# Designing a minibinder against MraZ

The target is the bacterial transcriptional regulator MraZ: MGRRGNQRVFSGRYDHAIDEKGRVSIPVRFREELQREGLDRLYITNAFHDRNRCLELYPPAEWSNLIDKIRQKARFDPKLEMFELFYIGGAHEVQVDRQGRILVPPRLREFAKLGREVTFSARSDHFQLWDKEQLEQVLKAAEAKMLEDPEFFQKLGL

The starting design is a minibinder of 93 residues: MKEEIKQMWLDMLRDLAKDAAEDGYPPESVAKSLFLFLKYPIGNAGLPPEEVKEVRKEMVEKFKEMAREVGLDVEEIMEALKKAVEKDEEKNQ

The two are predicted to dock like this:
Amino acid sequence: MGRRGNQRVFSGRYDHAIDEKGRVSIPVRFREELQREGLDRLYITNAFHDRNRCLELYPPAEWSNLIDKIRQKARFDPKLEMFELFYIGGAHEVQVDRQGRILVPPRLREFAKLGREVTFSARSDHFQLWDKEQLEQVLKAAEAKMLEDPEFFQKLGL
Amino acid sequence: MKEEIKQMWLDMLRDLAKDAAEDGYPPESVAKSLFLFLKYPIGNAGLPPEEVKEVRKEMVEKFKEMAREVGLDVEEIMEALKKAVEKDEEKNQ
């Protein structure tokens, strides 16, 4: 469920480059949010978004909140067990270096099929990392669906 | 522009030169990395367009110094960078 009282809010999309060693700069706007609390590490894991592969990055407090929510759910749910194996078991703790970069683990780079150009996309209390071209295709498809349904916005109740 | 951000950019360029020399990056790879550095970290800093141009020019000159210090082929890297910039401009028309 959403975190209405959560003060840490990431917004926007930012293109960046990942270098040959797998290092990528955290967007300045996201770093400002992290630095406000003195944070120097993130949790990064593999994820799916509408059948597309990406990575998700969480500050430590938000990661802990996710873990706590999962522990409160029914123990015998096979889908939850698969999620835990994939999402929690696939997570890495990464350090934000002095230049504001993280090293994306090779297995996660391969999972998300990251090229040299990547995009960080905000999700309020965490953010995603995508291959730039892949995300452009995802956004283009979403725009097409919105244009085809004149009631799309109204159906969301916003 | 904050001097702390400029110093971070210089440190990142020094890392690129060091990595290239240690790991034997071909000039095209170094040029690609430099091009993307000029395009994204600096372009995402929120600077006025004229300031972005000046900073990019400064960063290229600083990188050339760093590259010479570690024995990279600066001329070949700059030739490859010119090609990368031209290719990107053709895509954007």

The site on MraZ spans strands and loops rich in charged side chains. The binder's helix 1 faces the target's Lys21, Arg23, Gln99 and Arg101, while helix 2 lies along the target's Asp15, His16 and Ala17 and reaches Glu20, Arg116, Glu117 and Lys132. Every structure here is modeled, so each effect on binding is a prediction and not a measurement.

Swaps are always in the binder. Each mutant is built from, and compared with, the best design so far, called the incumbent. Both chains have an Asp15 and an Asp19, so watch which is meant.

## Along helix 1

Does lysine in place of Asp15 improve binding, or is it a liability?

It is predicted to be a serious liability. The binder's Asp15 forms a salt bridge with the target's Arg101, and the mutant has no reliable bound pose. A positive side chain is probably unwelcome beside that arginine. The starting design remains the incumbent.

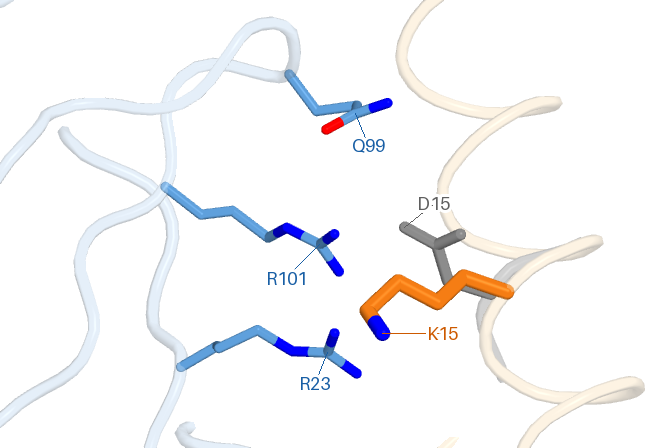
Lysine in place of Asp15, overlaid on the incumbent's pose near the target's Arg23, Gln99 and Arg101, with the old side chain gray, the new one orange and target residues blue. Throughout, dashed lines are the polar contacts of just the one model drawn; the text goes by what most predictions agree on, which may be fewer bonds.

Is threonine in place of Asp11 bad news for binding?

Yes, the prediction is very bad news. Asp11 rests against the target's Gln99, and with threonine the model cannot place the binder with confidence. That modest contact does not explain so large a loss. The swap is dropped.

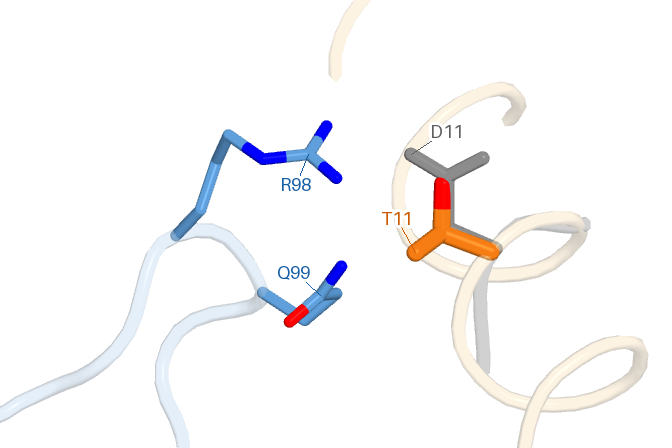
Threonine in place of Asp11, overlaid on the incumbent's pose near the target's Arg98 and Gln99.

Tyrosine in place of Asp15: good idea or bad idea for binding?

A bad idea, as predicted affinity falls sharply. Tyrosine cannot keep the salt bridge to the target's Arg101, and no dependable pose emerges. Its bulky ring may fit poorly where a short polar group sat. The incumbent stays.

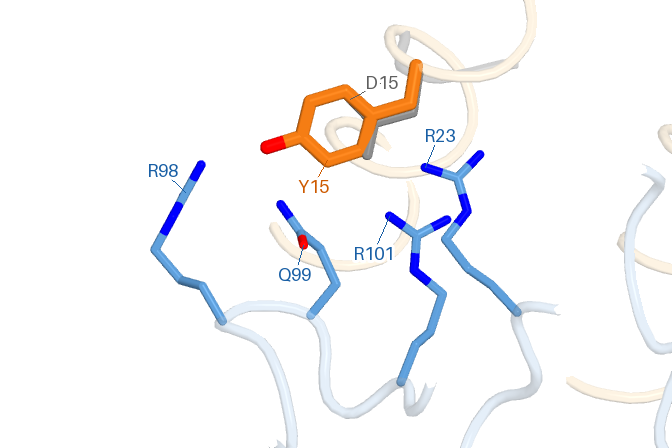
Tyrosine in place of Asp15, overlaid on the incumbent's pose near the target's Arg23, Arg98, Gln99 and Arg101.

Does methionine in place of Asp19 help binding or hinder it?

It hinders modeled binding severely and is discarded. The binder's Asp19 sits near the target's own Asp19, but it also forms salt bridges with the target's Lys21 and Arg23. Methionine leaves the pose uncertain, which suggests that those attractions matter more than relief from a nearby like charge.

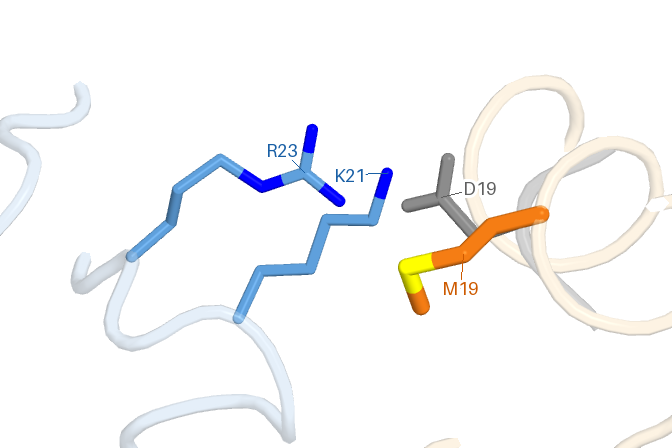
Methionine in place of Asp19, overlaid on the incumbent's pose near the target's Lys21 and Arg23.

## Helix 2 and its surroundings

Would glutamate in place of Tyr40 be bad news for the binder?

Yes, binding is expected to be far weaker. Tyr40 lies against the target's Asp15, His16, Ala17 and Glu117, and hydrogen bonds to Glu117 and Lys132. The mutant finds no convincing pose, plausibly because glutamate removes the ring and brings negative charge near two target acids. Tyrosine stays.

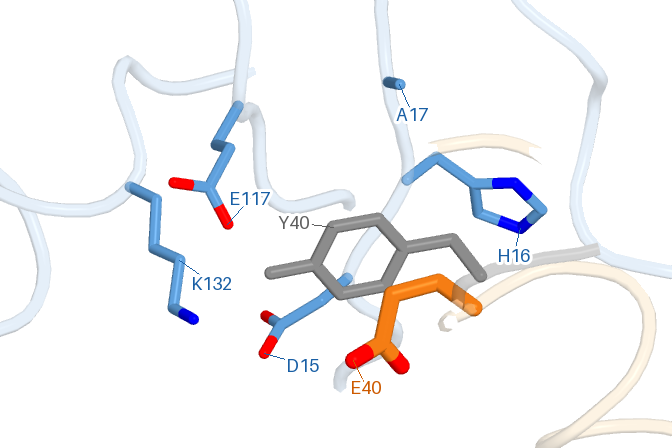
Glutamate in place of Tyr40, overlaid on the incumbent's pose near the target's Asp15, His16, Ala17, Glu117 and Lys132.

Arginine in place of Lys32, proline in place of Ser33 and arginine in place of Lys39: a good combination or a bad one?

A bad one, with a steep drop in predicted binding. In the incumbent, Lys32 grazes the target's Arg116, Ser33 hydrogen bonds to it, and Lys39 pairs with the target's Glu117 close to Lys132. The mutant cannot be placed reliably. Proline often disrupts helices, making it a suspect, but no swap is tested alone. None is kept.

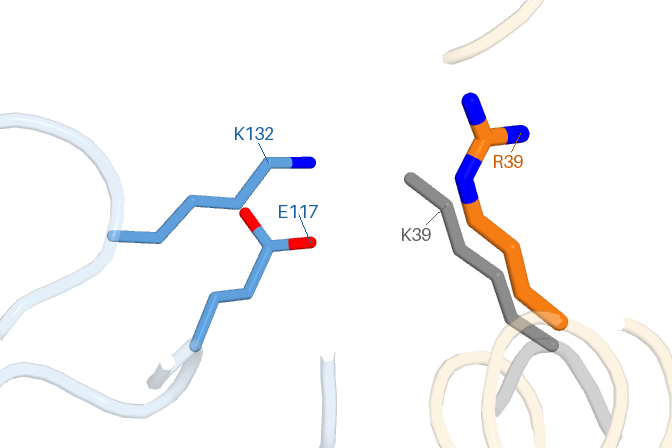
Arginine in place of Lys39, with the target's Glu117 and Lys132.

Do methionine in place of Asp11, alanine in place of Ser29 and phenylalanine in place of Tyr40 improve binding, or are they a liability?

Together they are a major liability in the model, which gives no trustworthy pose. The swaps alter the contact with the target's Gln99 and remove two hydroxyls: that of Ser29, which bonds to the target's Glu20, and that of Tyr40, whose partners are the target's Glu117 and Lys132. The blame cannot be divided, and the incumbent stands.

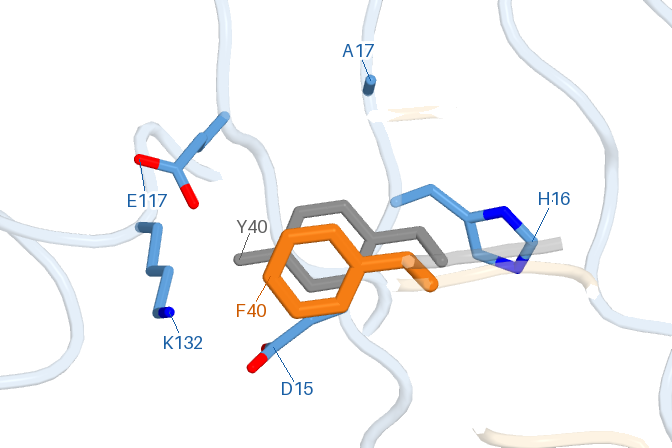
Phenylalanine in place of Tyr40, overlaid on the incumbent's pose near the target's Asp15, His16, Ala17, Glu117 and Lys132.

Is it bad news to put glutamate in place of Asp19, aspartate in place of Tyr25 and glycine in place of Ser29?

No, the predicted effect is neither good nor bad. The binder's Glu19 keeps both salt bridges to the target's Lys21 and Arg23. Asp25 trades tyrosine's packing on the target's Glu20 for a like-charge approach, and Gly29 loses the hydrogen bond to that residue. Those Glu20 contacts may be dispensable, though gains and losses could be canceling. The starting design is still the incumbent.

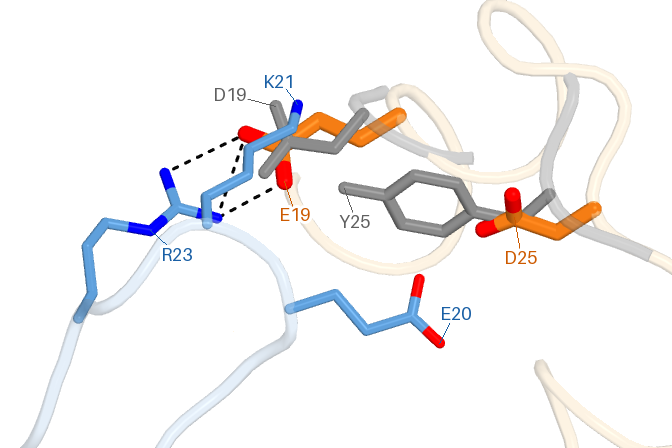
Glutamate in place of Asp19 and aspartate in place of Tyr25, with the target's Glu20, Lys21 and Arg23.

## Contacts across both helices

Glutamate in place of Met8: good idea or bad idea?

A good idea, since predicted affinity rises. Met8, in helix 1, packs against the target's Gln99, whereas glutamate forms a salt bridge with the target's Arg31. Pairing with this additional positive charge is the likely source of the gain. The mutant becomes the incumbent.

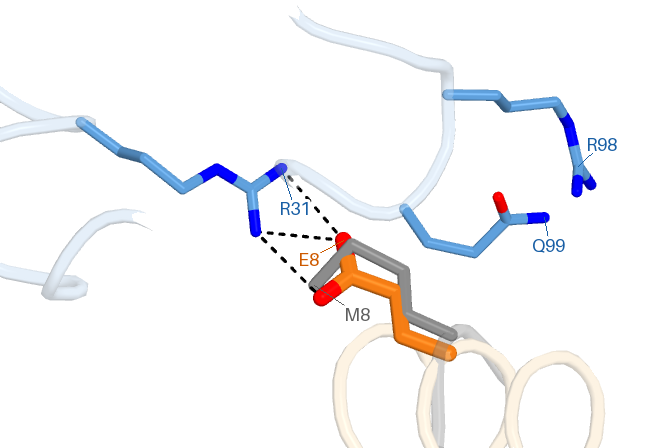
Glutamate in place of Met8, with the target's Arg31, Arg98 and Gln99.

Is asparagine in place of Tyr40 an improvement or a liability?

It is a large liability for computed binding. Asparagine still touches the target's Asp15 and His16 and bonds to the His16 backbone, but it loses Ala17, Glu117 and Lys132. It seems too short to span the patch that tyrosine covers, and it is not kept.

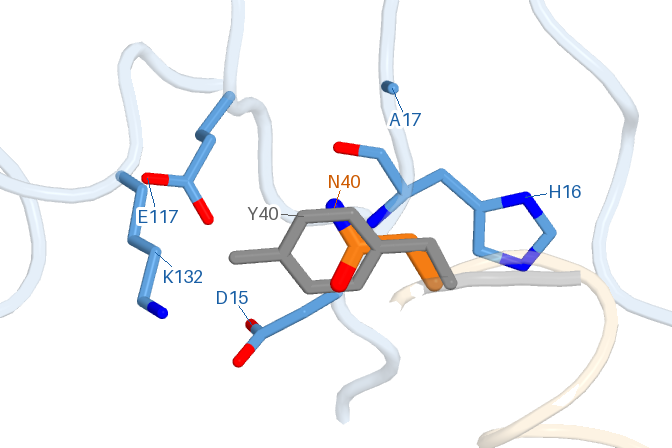
Asparagine in place of Tyr40, with the target's Asp15, His16, Ala17, Glu117 and Lys132.

Are valine in place of Asp11, aspartate in place of Ser33 and glutamate in place of Asn44 bad news for binding?

No, the prediction is good news, and all three join Glu8 in the new incumbent. Val11 keeps the contact with the target's Gln99. Asp33 turns a hydrogen bond with the target's Arg116 into a salt bridge, packs against the target's Asp19 and Glu20, and bonds to the Glu20 backbone despite their like charges. Glu44 gives up a hydrogen bond to the backbone of the target's Asp15 and sits near that residue's negative charge.

Elsewhere, the binder's Ser29 lets go of the target's Glu20, and the two Asp19 residues are no longer close. Asp33 looks the most useful swap, but its share is not isolated. Nor do the contacts explain why valine is tolerated at position 11 when the similarly shaped threonine was not.

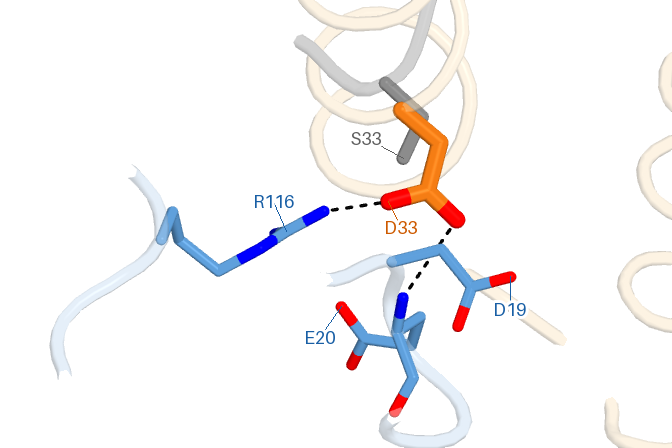
Aspartate in place of Ser33, with the target's Asp19, Glu20 and Arg116.

What about aspartate in place of Pro41: a good move or a bad one?

A good move, with modeled affinity rising. Pro41 has no steady partner on the target, while aspartate hydrogen bonds to the target's Ser25. Removing a proline may also suit helix 2. Asp41 is carried forward in the new incumbent.

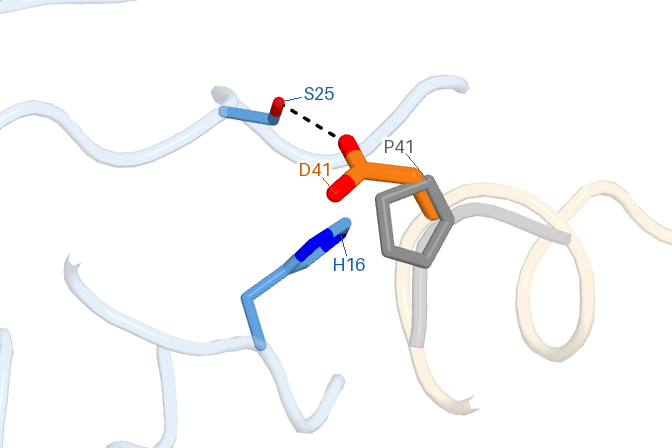
Aspartate in place of Pro41, with the target's His16 and Ser25.

## The polar network

Do glycine in place of Asp19, serine in place of Asp33 and tyrosine in place of Glu44 strengthen binding or weaken it?

They are predicted to weaken it greatly, so the incumbent holds. Gly19 loses the salt bridges to the target's Lys21 and Arg23, Ser33 keeps only a hydrogen bond to the target's Arg116, and Tyr44 rests on the target's Asp15. The binder's Tyr40 also slips off the target's Ala17.

The binder's Asp15 picks up the target's Arg23, and Ser29 regains the target's Glu20, apparently without making up the difference. The lost salt bridges are a plausible cause, though no single swap can be blamed.

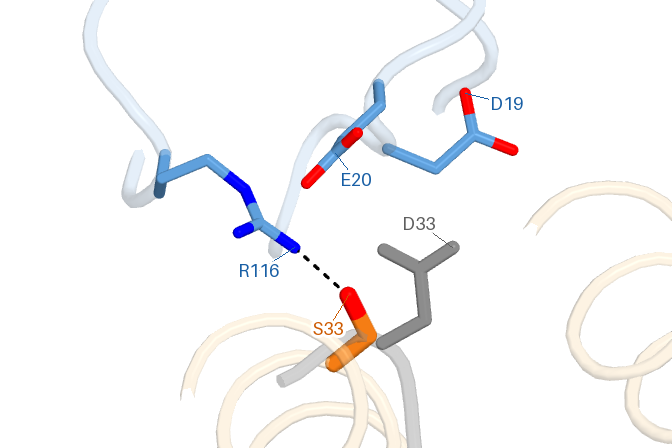
Serine in place of Asp33, with the target's Asp19, Glu20 and Arg116.

Is glutamine in place of Asp15 bad news for the binder?

No, predicted binding is about the same. Glutamine gives up the salt bridge and only brushes the target's Arg23 and Arg101, while the binder's Asp33 now sits near the target's Asp19. That bridge therefore seems optional in this incumbent. Lysine and tyrosine may have failed through positive charge and bulk, or because the starting design had less support elsewhere. Asp15 stays.

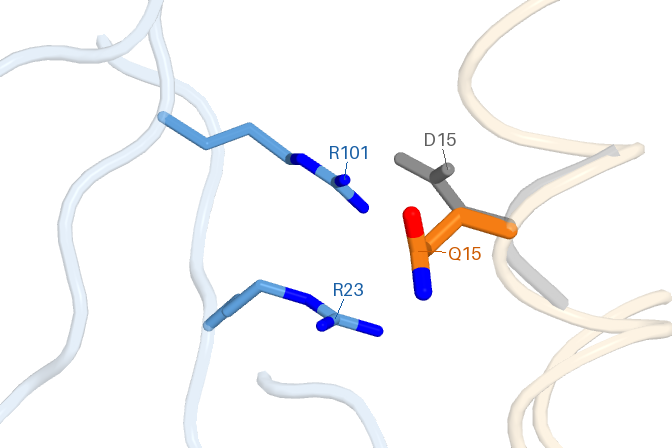
Glutamine in place of Asp15, with the target's Arg23 and Arg101.

Methionine in place of Tyr40: good idea or bad idea for binding?

A bad idea, as computed affinity plunges. Methionine still packs on the target's Asp15, His16, Ala17 and Glu117, but the hydrogen bonds to Glu117 and Lys132 vanish. The binder's Lys39 also loses its salt bridge to Glu117, while Glu44 gains a bond to the backbone of the target's Asp15. Covering the patch appears insufficient, and the swap is dropped.

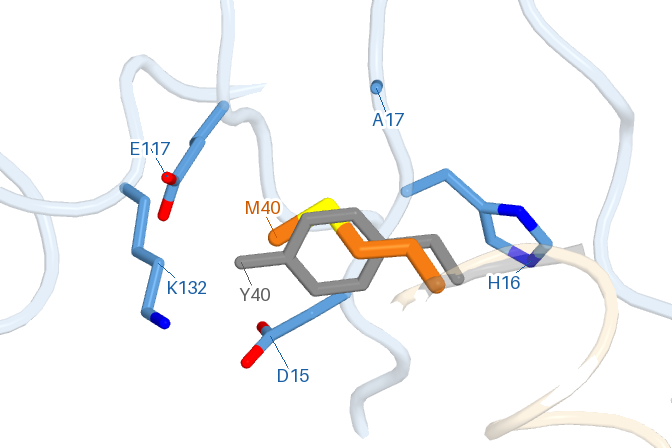
Methionine in place of Tyr40, with the target's Asp15, His16, Ala17, Glu117 and Lys132.

Does glutamine in place of Glu44 improve binding, or is it a liability?

Neither, as the prediction is neutral. Glutamine removes the negative charge beside the target's Asp15 and only lightly touches the target's Tyr14, Asp15 and His16. The repulsion probably costs little, and Glu44 remains.

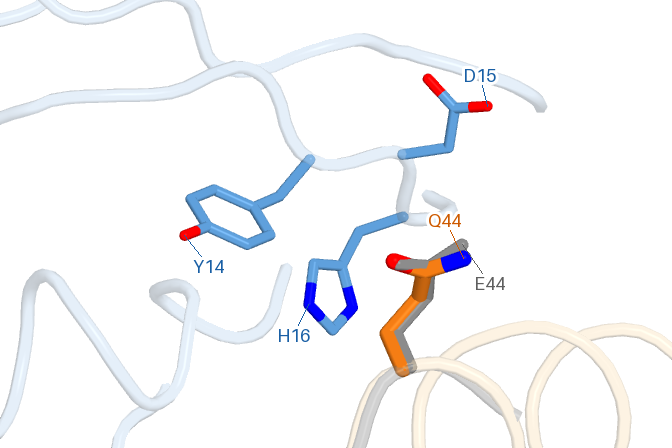
Glutamine in place of Glu44, with the target's Tyr14, Asp15 and His16.

Would arginine in place of Glu44 be bad news for binding?

No, in the model it is neither good nor bad. Arginine replaces the like-charge approach to the target's Asp15 with packing and a hydrogen bond to His16, and the binder's Lys39 is no longer close to the target's Lys132. With negative, neutral and positive side chains faring alike, position 44 looks permissive. The incumbent is unchanged.

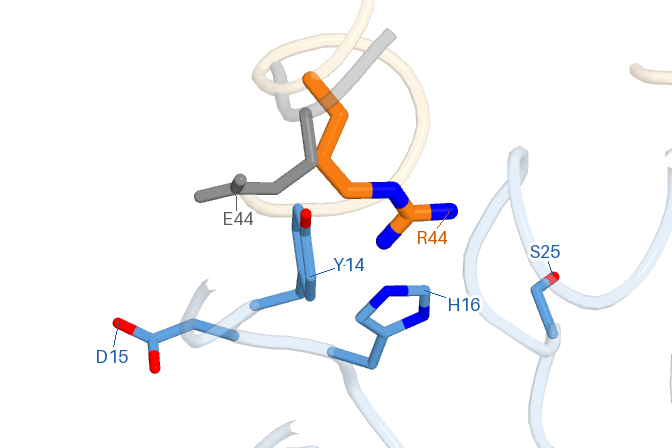
Arginine in place of Glu44, with the target's Tyr14, Asp15, His16 and Ser25.

Arginine in place of Tyr40: a good choice or a bad one?

A bad one, because predicted binding falls a long way. Arginine packs on the target's Asp15, His16, Ala17 and Lys132 and forms salt bridges with Asp15 and Glu117. However, it brings positive charge to Lys132, where tyrosine offered a hydrogen bond, even as the binder's Lys39 ceases to crowd that residue. The new bridges seem a poor substitute for a ring and hydroxyl, and Tyr40 stays.

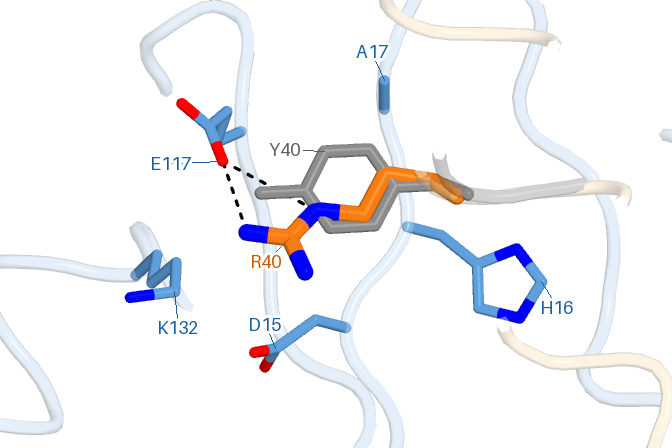
Arginine in place of Tyr40, with the target's Asp15, His16, Ala17, Glu117 and Lys132.

## The whole interface

The best design carries Glu8, Val11, Asp33, Asp41 and Glu44. It has a confidently modeled interface and is predicted to bind far better than the start.

Its sequence is: MKEEIKQEWLVMLRDLAKDAAEDGYPPESVAKDLFLFLKYDIGEAGLPPEEVKEVRKEMVEKFKEMAREVGLDVEEIMEALKKAVEKDEEKNQ

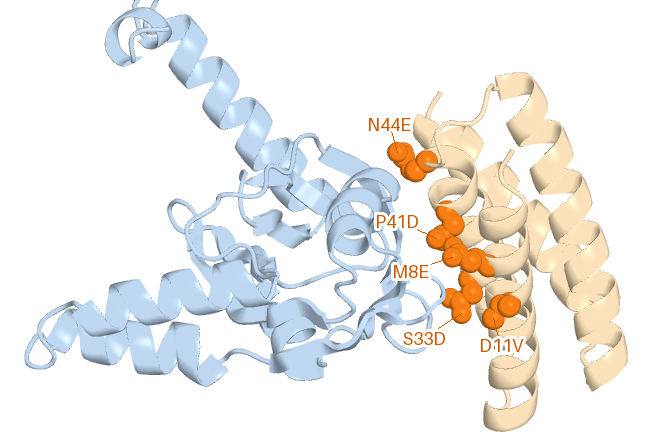
The final complex, with the target pale blue, the binder pale orange and side chains that differ from the start as orange spheres.

The predictions favor tyrosine at binder position 40, lying over the target's Asp15, His16 and Ala17 and hydrogen bonding to Glu117 and Lys132. They also favor acids at positions 8, 19 and 41, facing the target's Arg31, its Lys21 and Arg23, and its Ser25, respectively. Aspartate at 33, opposite the target's Arg116, is supported only as part of a combination.

Around these, the binder's Val11 and Met12 pack on the target's Gln99, Leu36 covers its Ala17, Arg116 and Glu117, Asp23 pairs with its Lys21, and Lys39 and Lys91 pair with its Glu117. Position 15 accepts aspartate or glutamine, and position 44 accepts glutamate, glutamine or arginine. The predictions argue against replacing Tyr40, removing the acid at 19, and putting lysine or tyrosine at 15 or threonine at 11.